# Editing a minibinder against an Rrf2 family regulator

The starting design is a 70-residue minibinder with three helices, and modelling finds no reliable way to seat it on its target, an Rrf2 family transcriptional regulator from an Actinomycetes bacterium.

Target sequence: MISITAKAPYGISALVELALSPEGTPVPAAEIARKRGIPPQFLEQICATLRRAGLLVSQRGVKGGFRLAKPASEITALEVVEILDGSLGAGAEGVFRDAADAARAVLGKRTIEELAKSEAGGASPMYFI

Starting binder: SNLTKEQIQRIRTVARKVVRKAKREPNEDGILKSYQDMSDEAADILEKQGLNVDEDFDLVDAFVDEFINE

Here is the predicted structure of the unmutated complex.
């Protein structure tokens, strides 16, 4: 079965926010949550999961928070979805495997950098919701 | 990381104490203080004990996360 929960859109939105921030500058989770309209407690859990998966690093202090652990160009939407919501189409057969393969292909073609650049060019920041 | 086993255990112990205290003393709205605030508090305590963890802050955060979800 294909399953995408609210975690993946919020997680992608949070990573896009970090990609739009000045390089190397950590952003507190509360600020990400405020800018992106994500419930703060939910975002804290999402960021912890992304950190465990190696997509975020945390930094100490009043100027601390989260920053990307690797370039936004190296983070696909697919890997974010699968880290947060599990493998798309696990156990699927027949037409449902075909649907999952199509979803994986679409998501695997998009990077966080590409999505961030699309937003900077005027695309709606809410198109993942 | 160049941390000894004793230093790692000290980090873990302090992270646990900070999380357990935060769970007993939630903020004004009954909400647990943020992961970052707990990790910063743990790092401050460790620094006062003579262990600077700025380059190992991700490990502090990992232990805080572990004990939040315990």

Every complex described here is a computed model, so every binding outcome is a prediction, not a measurement. Each mutant is made from, and compared with, the best design so far, called the template. Edits always refer to the binder.

## Side chains of the second and third helices

The first mutant carries Asp61Glu in the third helix, and it is a poorer predicted binder than the template. Glutamate keeps the negative charge and extends it by a methylene group. Neither design has a dependable position on the target, so contacts cannot explain the difference.

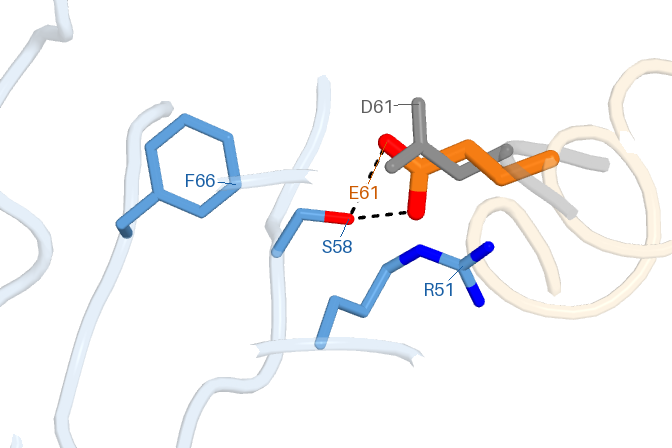
Asp61Glu is shown with the old side chain in gray, the new one in orange, and target residues Arg51, Ser58 and Phe66 in blue. Here and below, any dashes link polar atoms that lie close in one sampled model; the text goes by what most predictions agree on, which may be fewer bonds.

Glu47Trp, in the second helix, scores below the template. A flexible acid gives way to a bulky aromatic ring system, which generally needs a matching surface to bury itself against. The placement is uncertain both before and after, leaving the cause open, and the starting design remains the template.

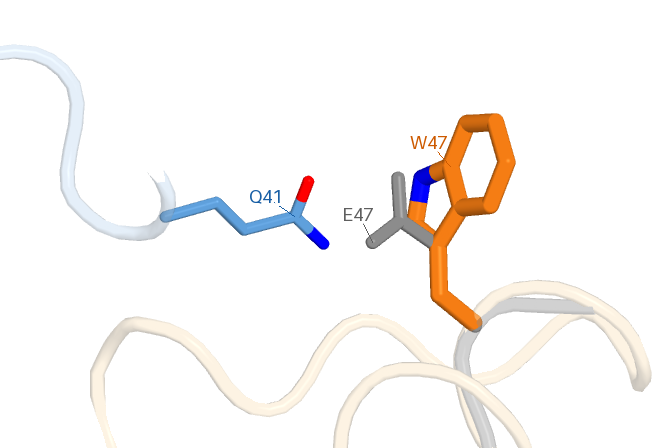
Glu47Trp appears with target Gln41, the old binder being laid onto the new pose.

The next mutant combines Glu6Lys in the first helix, Tyr35Arg in the second and Glu70Gln at the C-terminus, and the predicted effect is positive. The binder now takes up a definite position, with its Arg35 forming a salt bridge to target Glu44 and resting against target Phe66. Arginine suits such a spot because it carries a positive charge on a long stem that can also pack. Binder Lys6 and Gln70 make no lasting contact, so Arg35 is the plausible contributor, but it is not tested alone, and all three edits make the binder's net charge more positive. This mutant becomes the template.

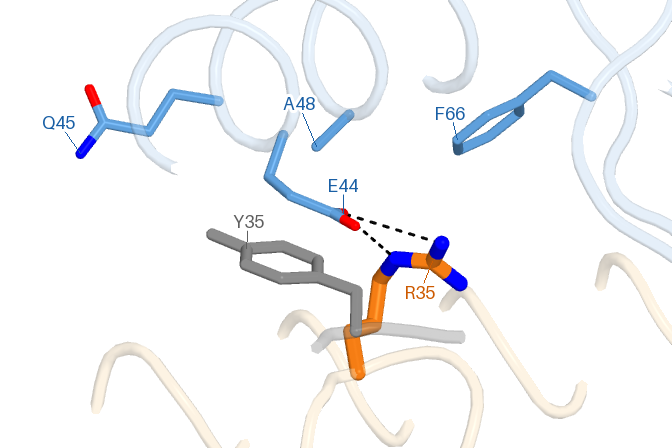
Tyr35Arg is shown with target Glu44, Gln45, Ala48 and Phe66.

## Around the target's strand and Arg60 loop

With Asp54Gln, Phe57Leu and Asp58Met together, the design scores far below the template, and its placement becomes uncertain. In the template, Asp54, in the loop before the third helix, pairs with target Arg60. On that helix, Phe57 lies along target Ser58, Gln59 and Arg60, while Asp58 hydrogen-bonds to both the backbone and side chain of target Ser58. Glutamine lacks the charge, leucine the flat ring and methionine the hydrogen-bonding oxygens, so any of these losses could matter.

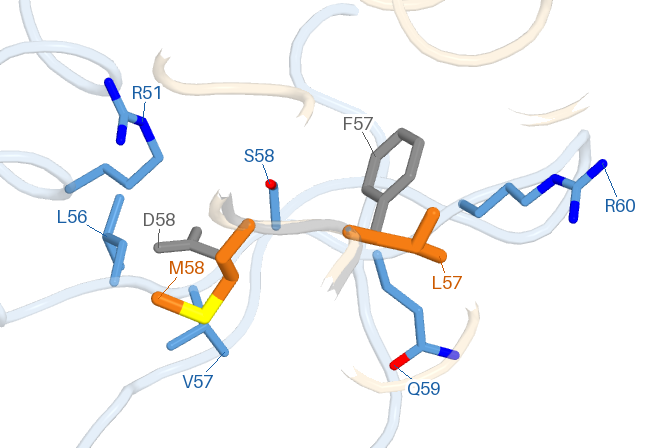
Phe57Leu and Asp58Met are laid onto the template's pose beside target Arg51 and the stretch from Leu56 to Arg60.

Pairing Asp44Gly in the second helix with Asp54Tyr gives a much poorer predicted binder. Both aspartates form salt bridges to target Arg60 in the template, and the mutant finds no settled position. Removing negative charge around that arginine is a likely cause, although glycine may also loosen the helix.

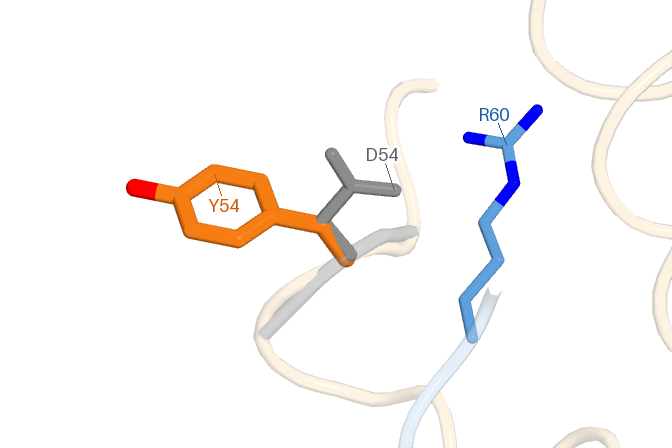
Asp54Tyr is overlaid on the template's pose next to target Arg60.

For Arg35Ile, Asp58Phe and Asp65Trp, the predicted effect is strongly negative. Binder Asp65, further along the third helix, forms salt bridges with target Arg51 and Arg52 in the template. Hydrophobic side chains now replace it and the polar partners of target Glu44 and Ser58, and no reliable complex emerges. Added bulk seems a poor substitute for these matched charges and hydrogen bonds.

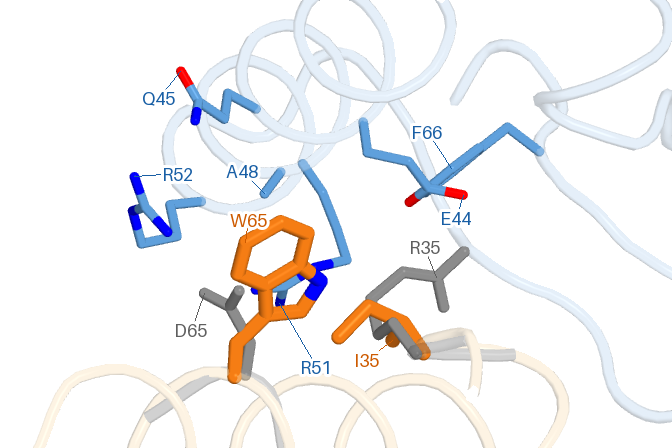
Asp65Trp and Arg35Ile are placed on the template's pose with target Glu44, Ala48, Arg51, Arg52 and Phe66.

A mutant bearing Arg35Lys, Phe57Leu and Asp61Glu scores far below the template. Each edit preserves charge or hydrophobic character, yet the binder no longer docks convincingly. The template's Asp61 makes a salt bridge to target Arg51 and a hydrogen bond to target Ser58, both of which depend on reach. Length and shape evidently matter somewhere in this set, though the edits cannot be separated.

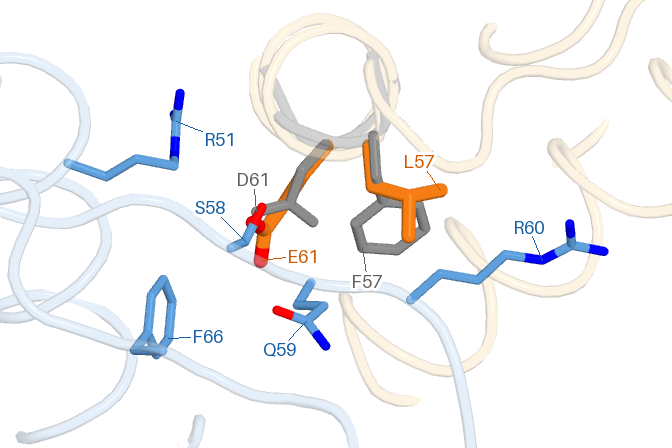
Phe57Leu and Asp61Glu are superimposed on the template's pose near target Arg51, Ser58, Gln59, Arg60 and Phe66.

## The Phe66 patch and the neighbouring target helix

Asn27Asp, in the loop after the first helix, together with Asp61Met makes a much better predicted binder. Met61 gives up the aspartate's salt bridge and hydrogen bond, and nestles against target Arg51, Ser58 and Phe66. This suggests that the patch, with its aromatic ring and arginine stem, suits a flexible nonpolar side chain.

Elsewhere, binder Ile31 now meets target Gln41, and binder Arg35 leaves Phe66 while adding packing and a backbone hydrogen bond with target Glu44. Asp27 has no persistent contact, but an indirect contribution remains possible. Both edits pass into the new template.

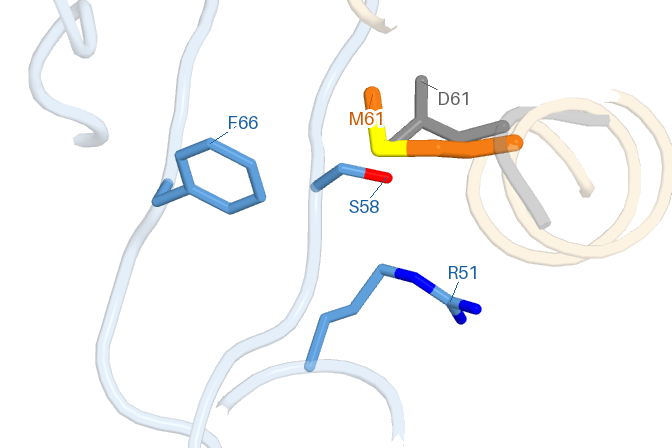
Asp61Met is shown with target Arg51, Ser58 and Phe66.

Arg35Thr alone has a large negative predicted effect. Threonine keeps the backbone hydrogen bond to target Glu44 and offers a side-chain hydrogen bond, but it loses the salt bridge and the packing against target Glu44 and Ala48. Arginine's reach and charge appear to outweigh the cost of lying near the target's positive Arg52.

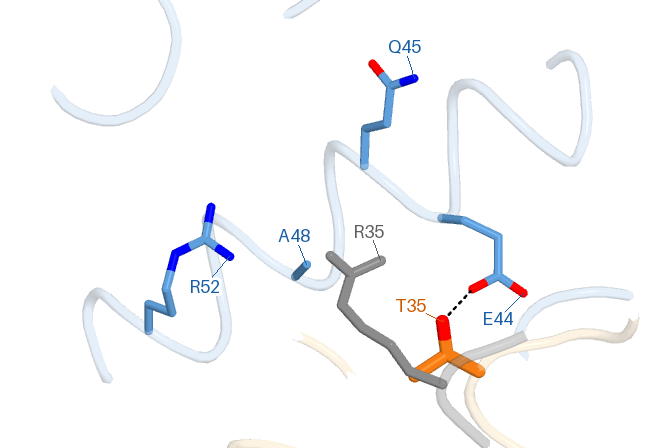
Arg35Thr appears beside target Glu44, Gln45, Ala48 and Arg52.

The Met61Glu mutant scores far below the template. An acid might seem a natural partner for target Arg51, but the modelled complex loses its defined arrangement. Glutamate is close to methionine in length, so the likely trouble is a charged group where the template packs nonpolar atoms against target Phe66.

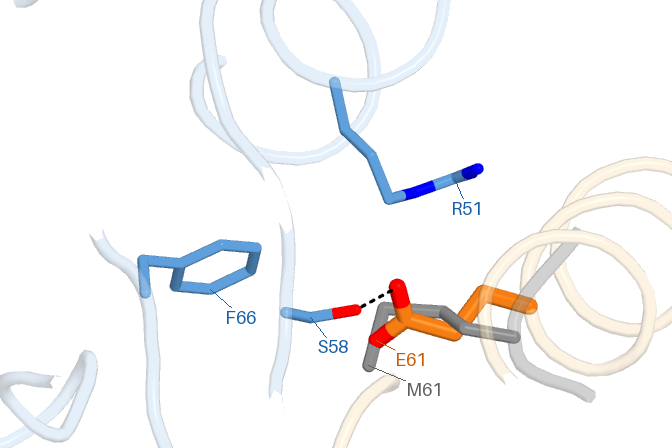
Met61Glu is drawn with target Arg51, Ser58 and Phe66.

Combining Arg35Tyr, Glu55Asp and Met61Phe yields a poorer predicted binder. Tyr35 preserves the packing against target Glu44 and Ala48 without the salt bridge, and binder loop position 55 has no regular partner in either form. Phe61 covers methionine's patch and also reaches target Ala48, while binder Asp65 loses its bridge to target Arg51. The wider packing may fail to repay the lost charge pairs.

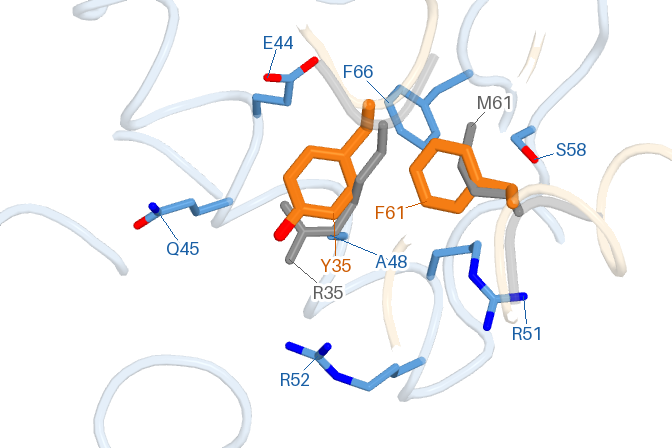
Arg35Tyr and Met61Phe are shown among target Glu44, Ala48, Arg51, Arg52, Ser58 and Phe66.

Ala62Gly, in the third helix, scores above the template. Alanine and glycine alike only graze target Arg51, and binder Asp65 loses its salt bridge to that residue. The contacts do not explain the gain, and glycine usually makes a helix less stable. The edit is carried forward in the template.

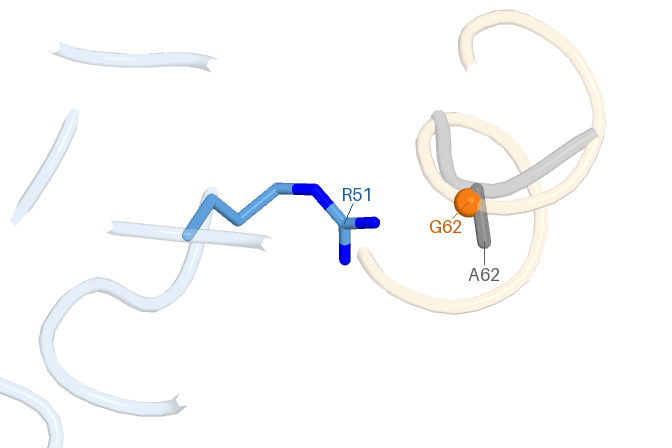
Ala62Gly is shown next to target Arg51.

## Target Glu44 and the surrounding charge pairs

The predicted effect of Arg35Tyr, Phe57Tyr and Asp58Glu is strongly negative. Most contacts survive: Tyr57 lies along target Ser58 to Arg60, and Glu58 retains the hydrogen bonds to Ser58 and the salt bridge to target Arg51 that Asp58 makes in this template. The clear loss is the bridge from binder position 35 to target Glu44. The larger side chains at 57 and 58 might also fit less comfortably, but the contacts do not show it.

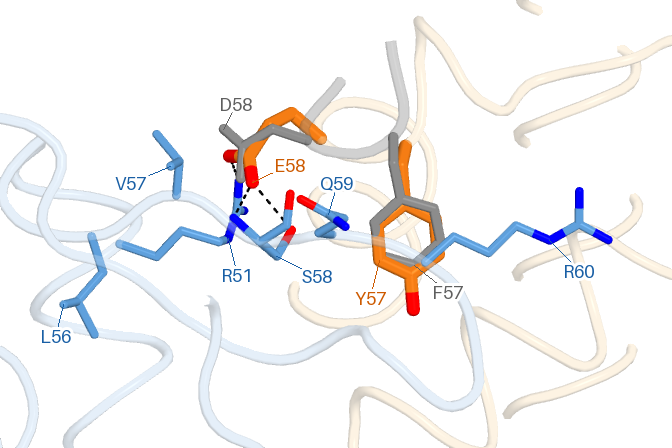
Asp58Glu and Phe57Tyr appear with target Arg51 and residues Leu56 through Arg60.

Arg35His, Asp54Glu and Phe57Ile together produce a much poorer predicted binder, with no trustworthy placement. Histidine is shorter than arginine and mostly neutral, making it a doubtful partner for target Glu44. Meanwhile, the acid facing target Arg60 grows longer and the ring beside that loop becomes a branched chain. The share of each edit is unknown.

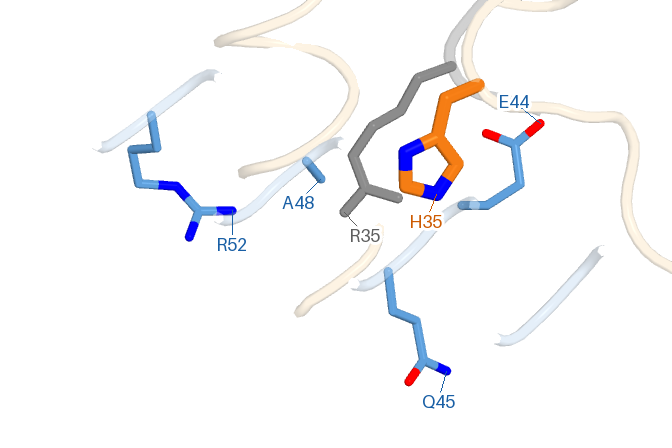
Arg35His is drawn with target Glu44, Gln45, Ala48 and Arg52.

On its own, Arg35Lys scores far below the template. Lysine keeps the positive charge but only brushes target Glu44 and Ala48, without a salt bridge. Packing also disappears between binder Ile31 and target Gln41, and between binder Asp58 and target Val57. Charge alone thus seems insufficient, and arginine's broad guanidinium group may help hold the wider interface in register.

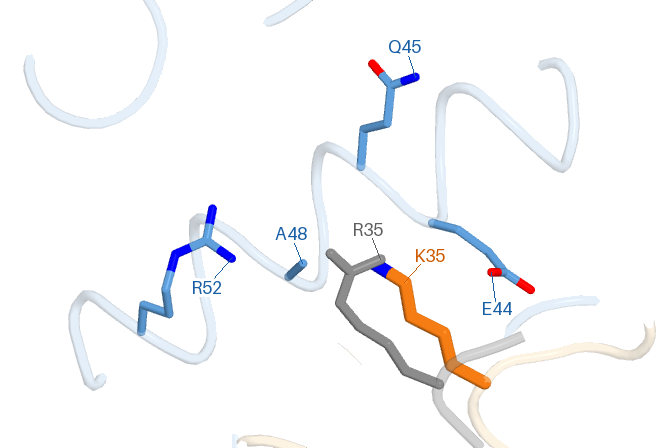
Arg35Lys is shown near target Glu44, Gln45, Ala48 and Arg52.

Arg35Glu with Ala43Gly, both in the second helix, has a large negative predicted effect. Glu35 still lies against target Glu44, so a probable repulsion replaces an attraction. Gly43 trades alanine's packing against target Arg60 for a backbone hydrogen bond, and binder Asp65 regains its bridge to target Arg51. These new contacts apparently cannot offset the reversed charge, the more flexible helix, or both.

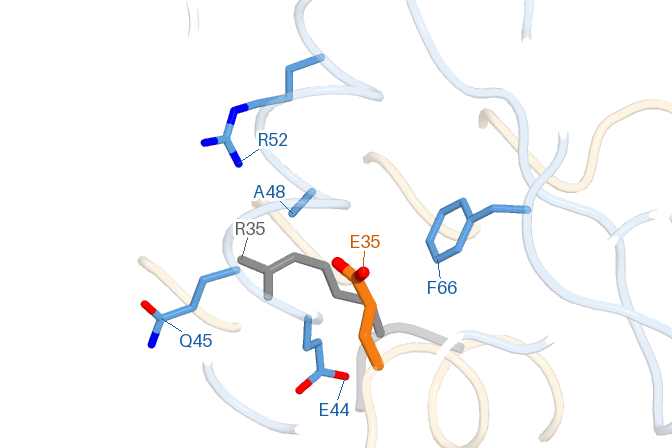
Arg35Glu appears with target Glu44, Gln45, Ala48, Arg52 and Phe66.

## Opposite target Arg51 and Arg52

The Asp65Tyr mutant is a far poorer predicted binder. The template's Asp65 leans on target Arg52 and forms a salt bridge with it, and this single replacement leaves the binder without a well-defined position. The charge pair may be an important anchor, or the aromatic ring may be too large for the site.

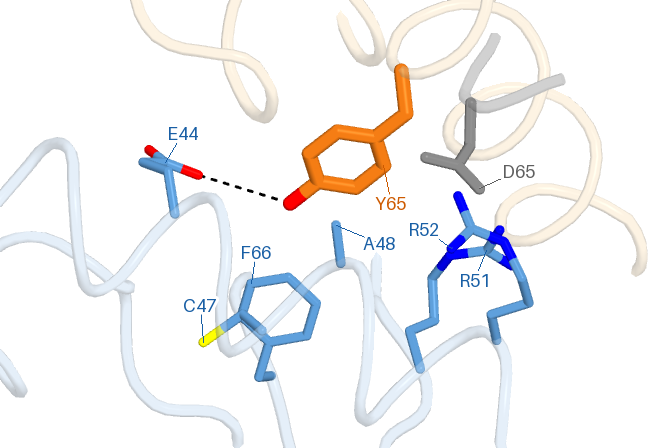
Asp65Tyr is shown with target Glu44, Cys47, Ala48, Arg51, Arg52 and Phe66.

With Ser34Lys, Glu47Asp and Met61Leu, the design scores far below the template and cannot be placed with confidence. In the template, loop residue Ser34 only skims target Glu44, Glu47 pairs with target Arg60, and Met61 occupies the patch by target Phe66. Aspartate may fall short of Arg60, and branched leucine may fit less well than methionine, though the added lysine could also contribute.

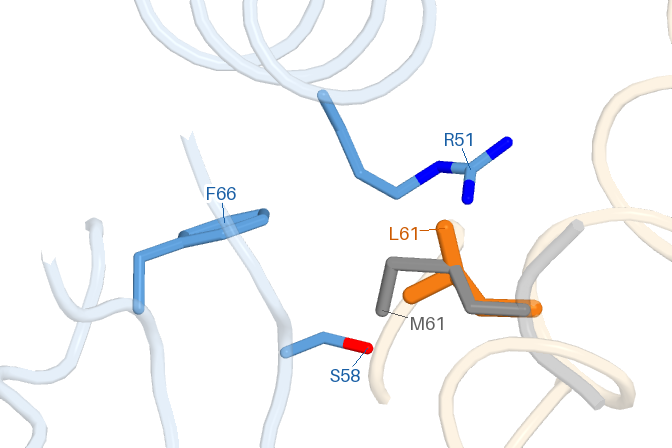
Met61Leu is drawn beside target Arg51, Ser58 and Phe66.

## The interface as a whole

The best design is the template that emerges from Ala62Gly, which also carries Glu6Lys, Asn27Asp, Tyr35Arg, Asp61Met and Glu70Gln. It is a much better predicted binder than the start, and its interface is modelled with confidence.

Final binder: SNLTKKQIQRIRTVARKVVRKAKREPDEDGILKSRQDMSDEAADILEKQGLNVDEDFDLVMGFVDEFINQ

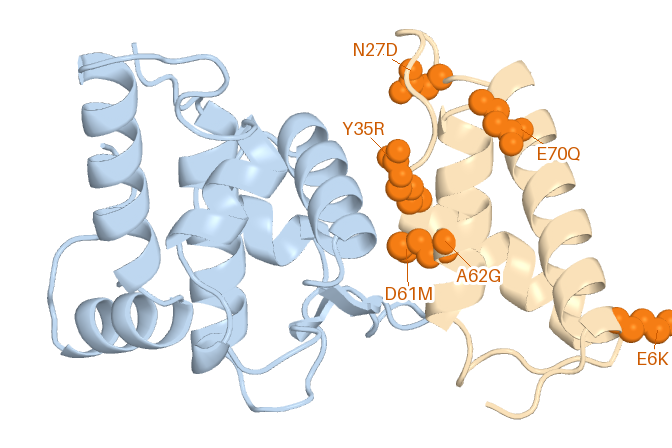
The final complex shows the target in pale blue and the binder in pale orange, with side chains that differ from the start as orange spheres.

The predictions favor a binder whose second and third helices match the target's charges around a small nonpolar patch. At binder position 35 they favor arginine, which pairs with target Glu44 and packs against Ala48. Neither lysine nor threonine can stand in for it. At position 61 they favor methionine against target Arg51, Ser58 and Phe66, and at position 65 an aspartate facing target Arg52. Glycine is preferred to alanine at 62, for unclear reasons.

Along the target's strand and loop, the favored design keeps binder Asp58 for target Arg51 and Ser58, binder Phe57 for packing, and binder Asp44, Glu47 and Asp54 around target Arg60. The evidence here comes mostly from combined edits, so it supports the group more firmly than any one member. Binder Gln36 and Asp40 hydrogen-bond to the target backbone at Gln59 and Gly61, respectively, but are untested.

The predictions argue against an acid at 35 or 61, against stripping charge from around target Arg60, and against replacing paired acids with bulky hydrophobic residues. Even conservative swaps deserve caution, because this surface appears to select for a side chain's reach and shape as well as its charge.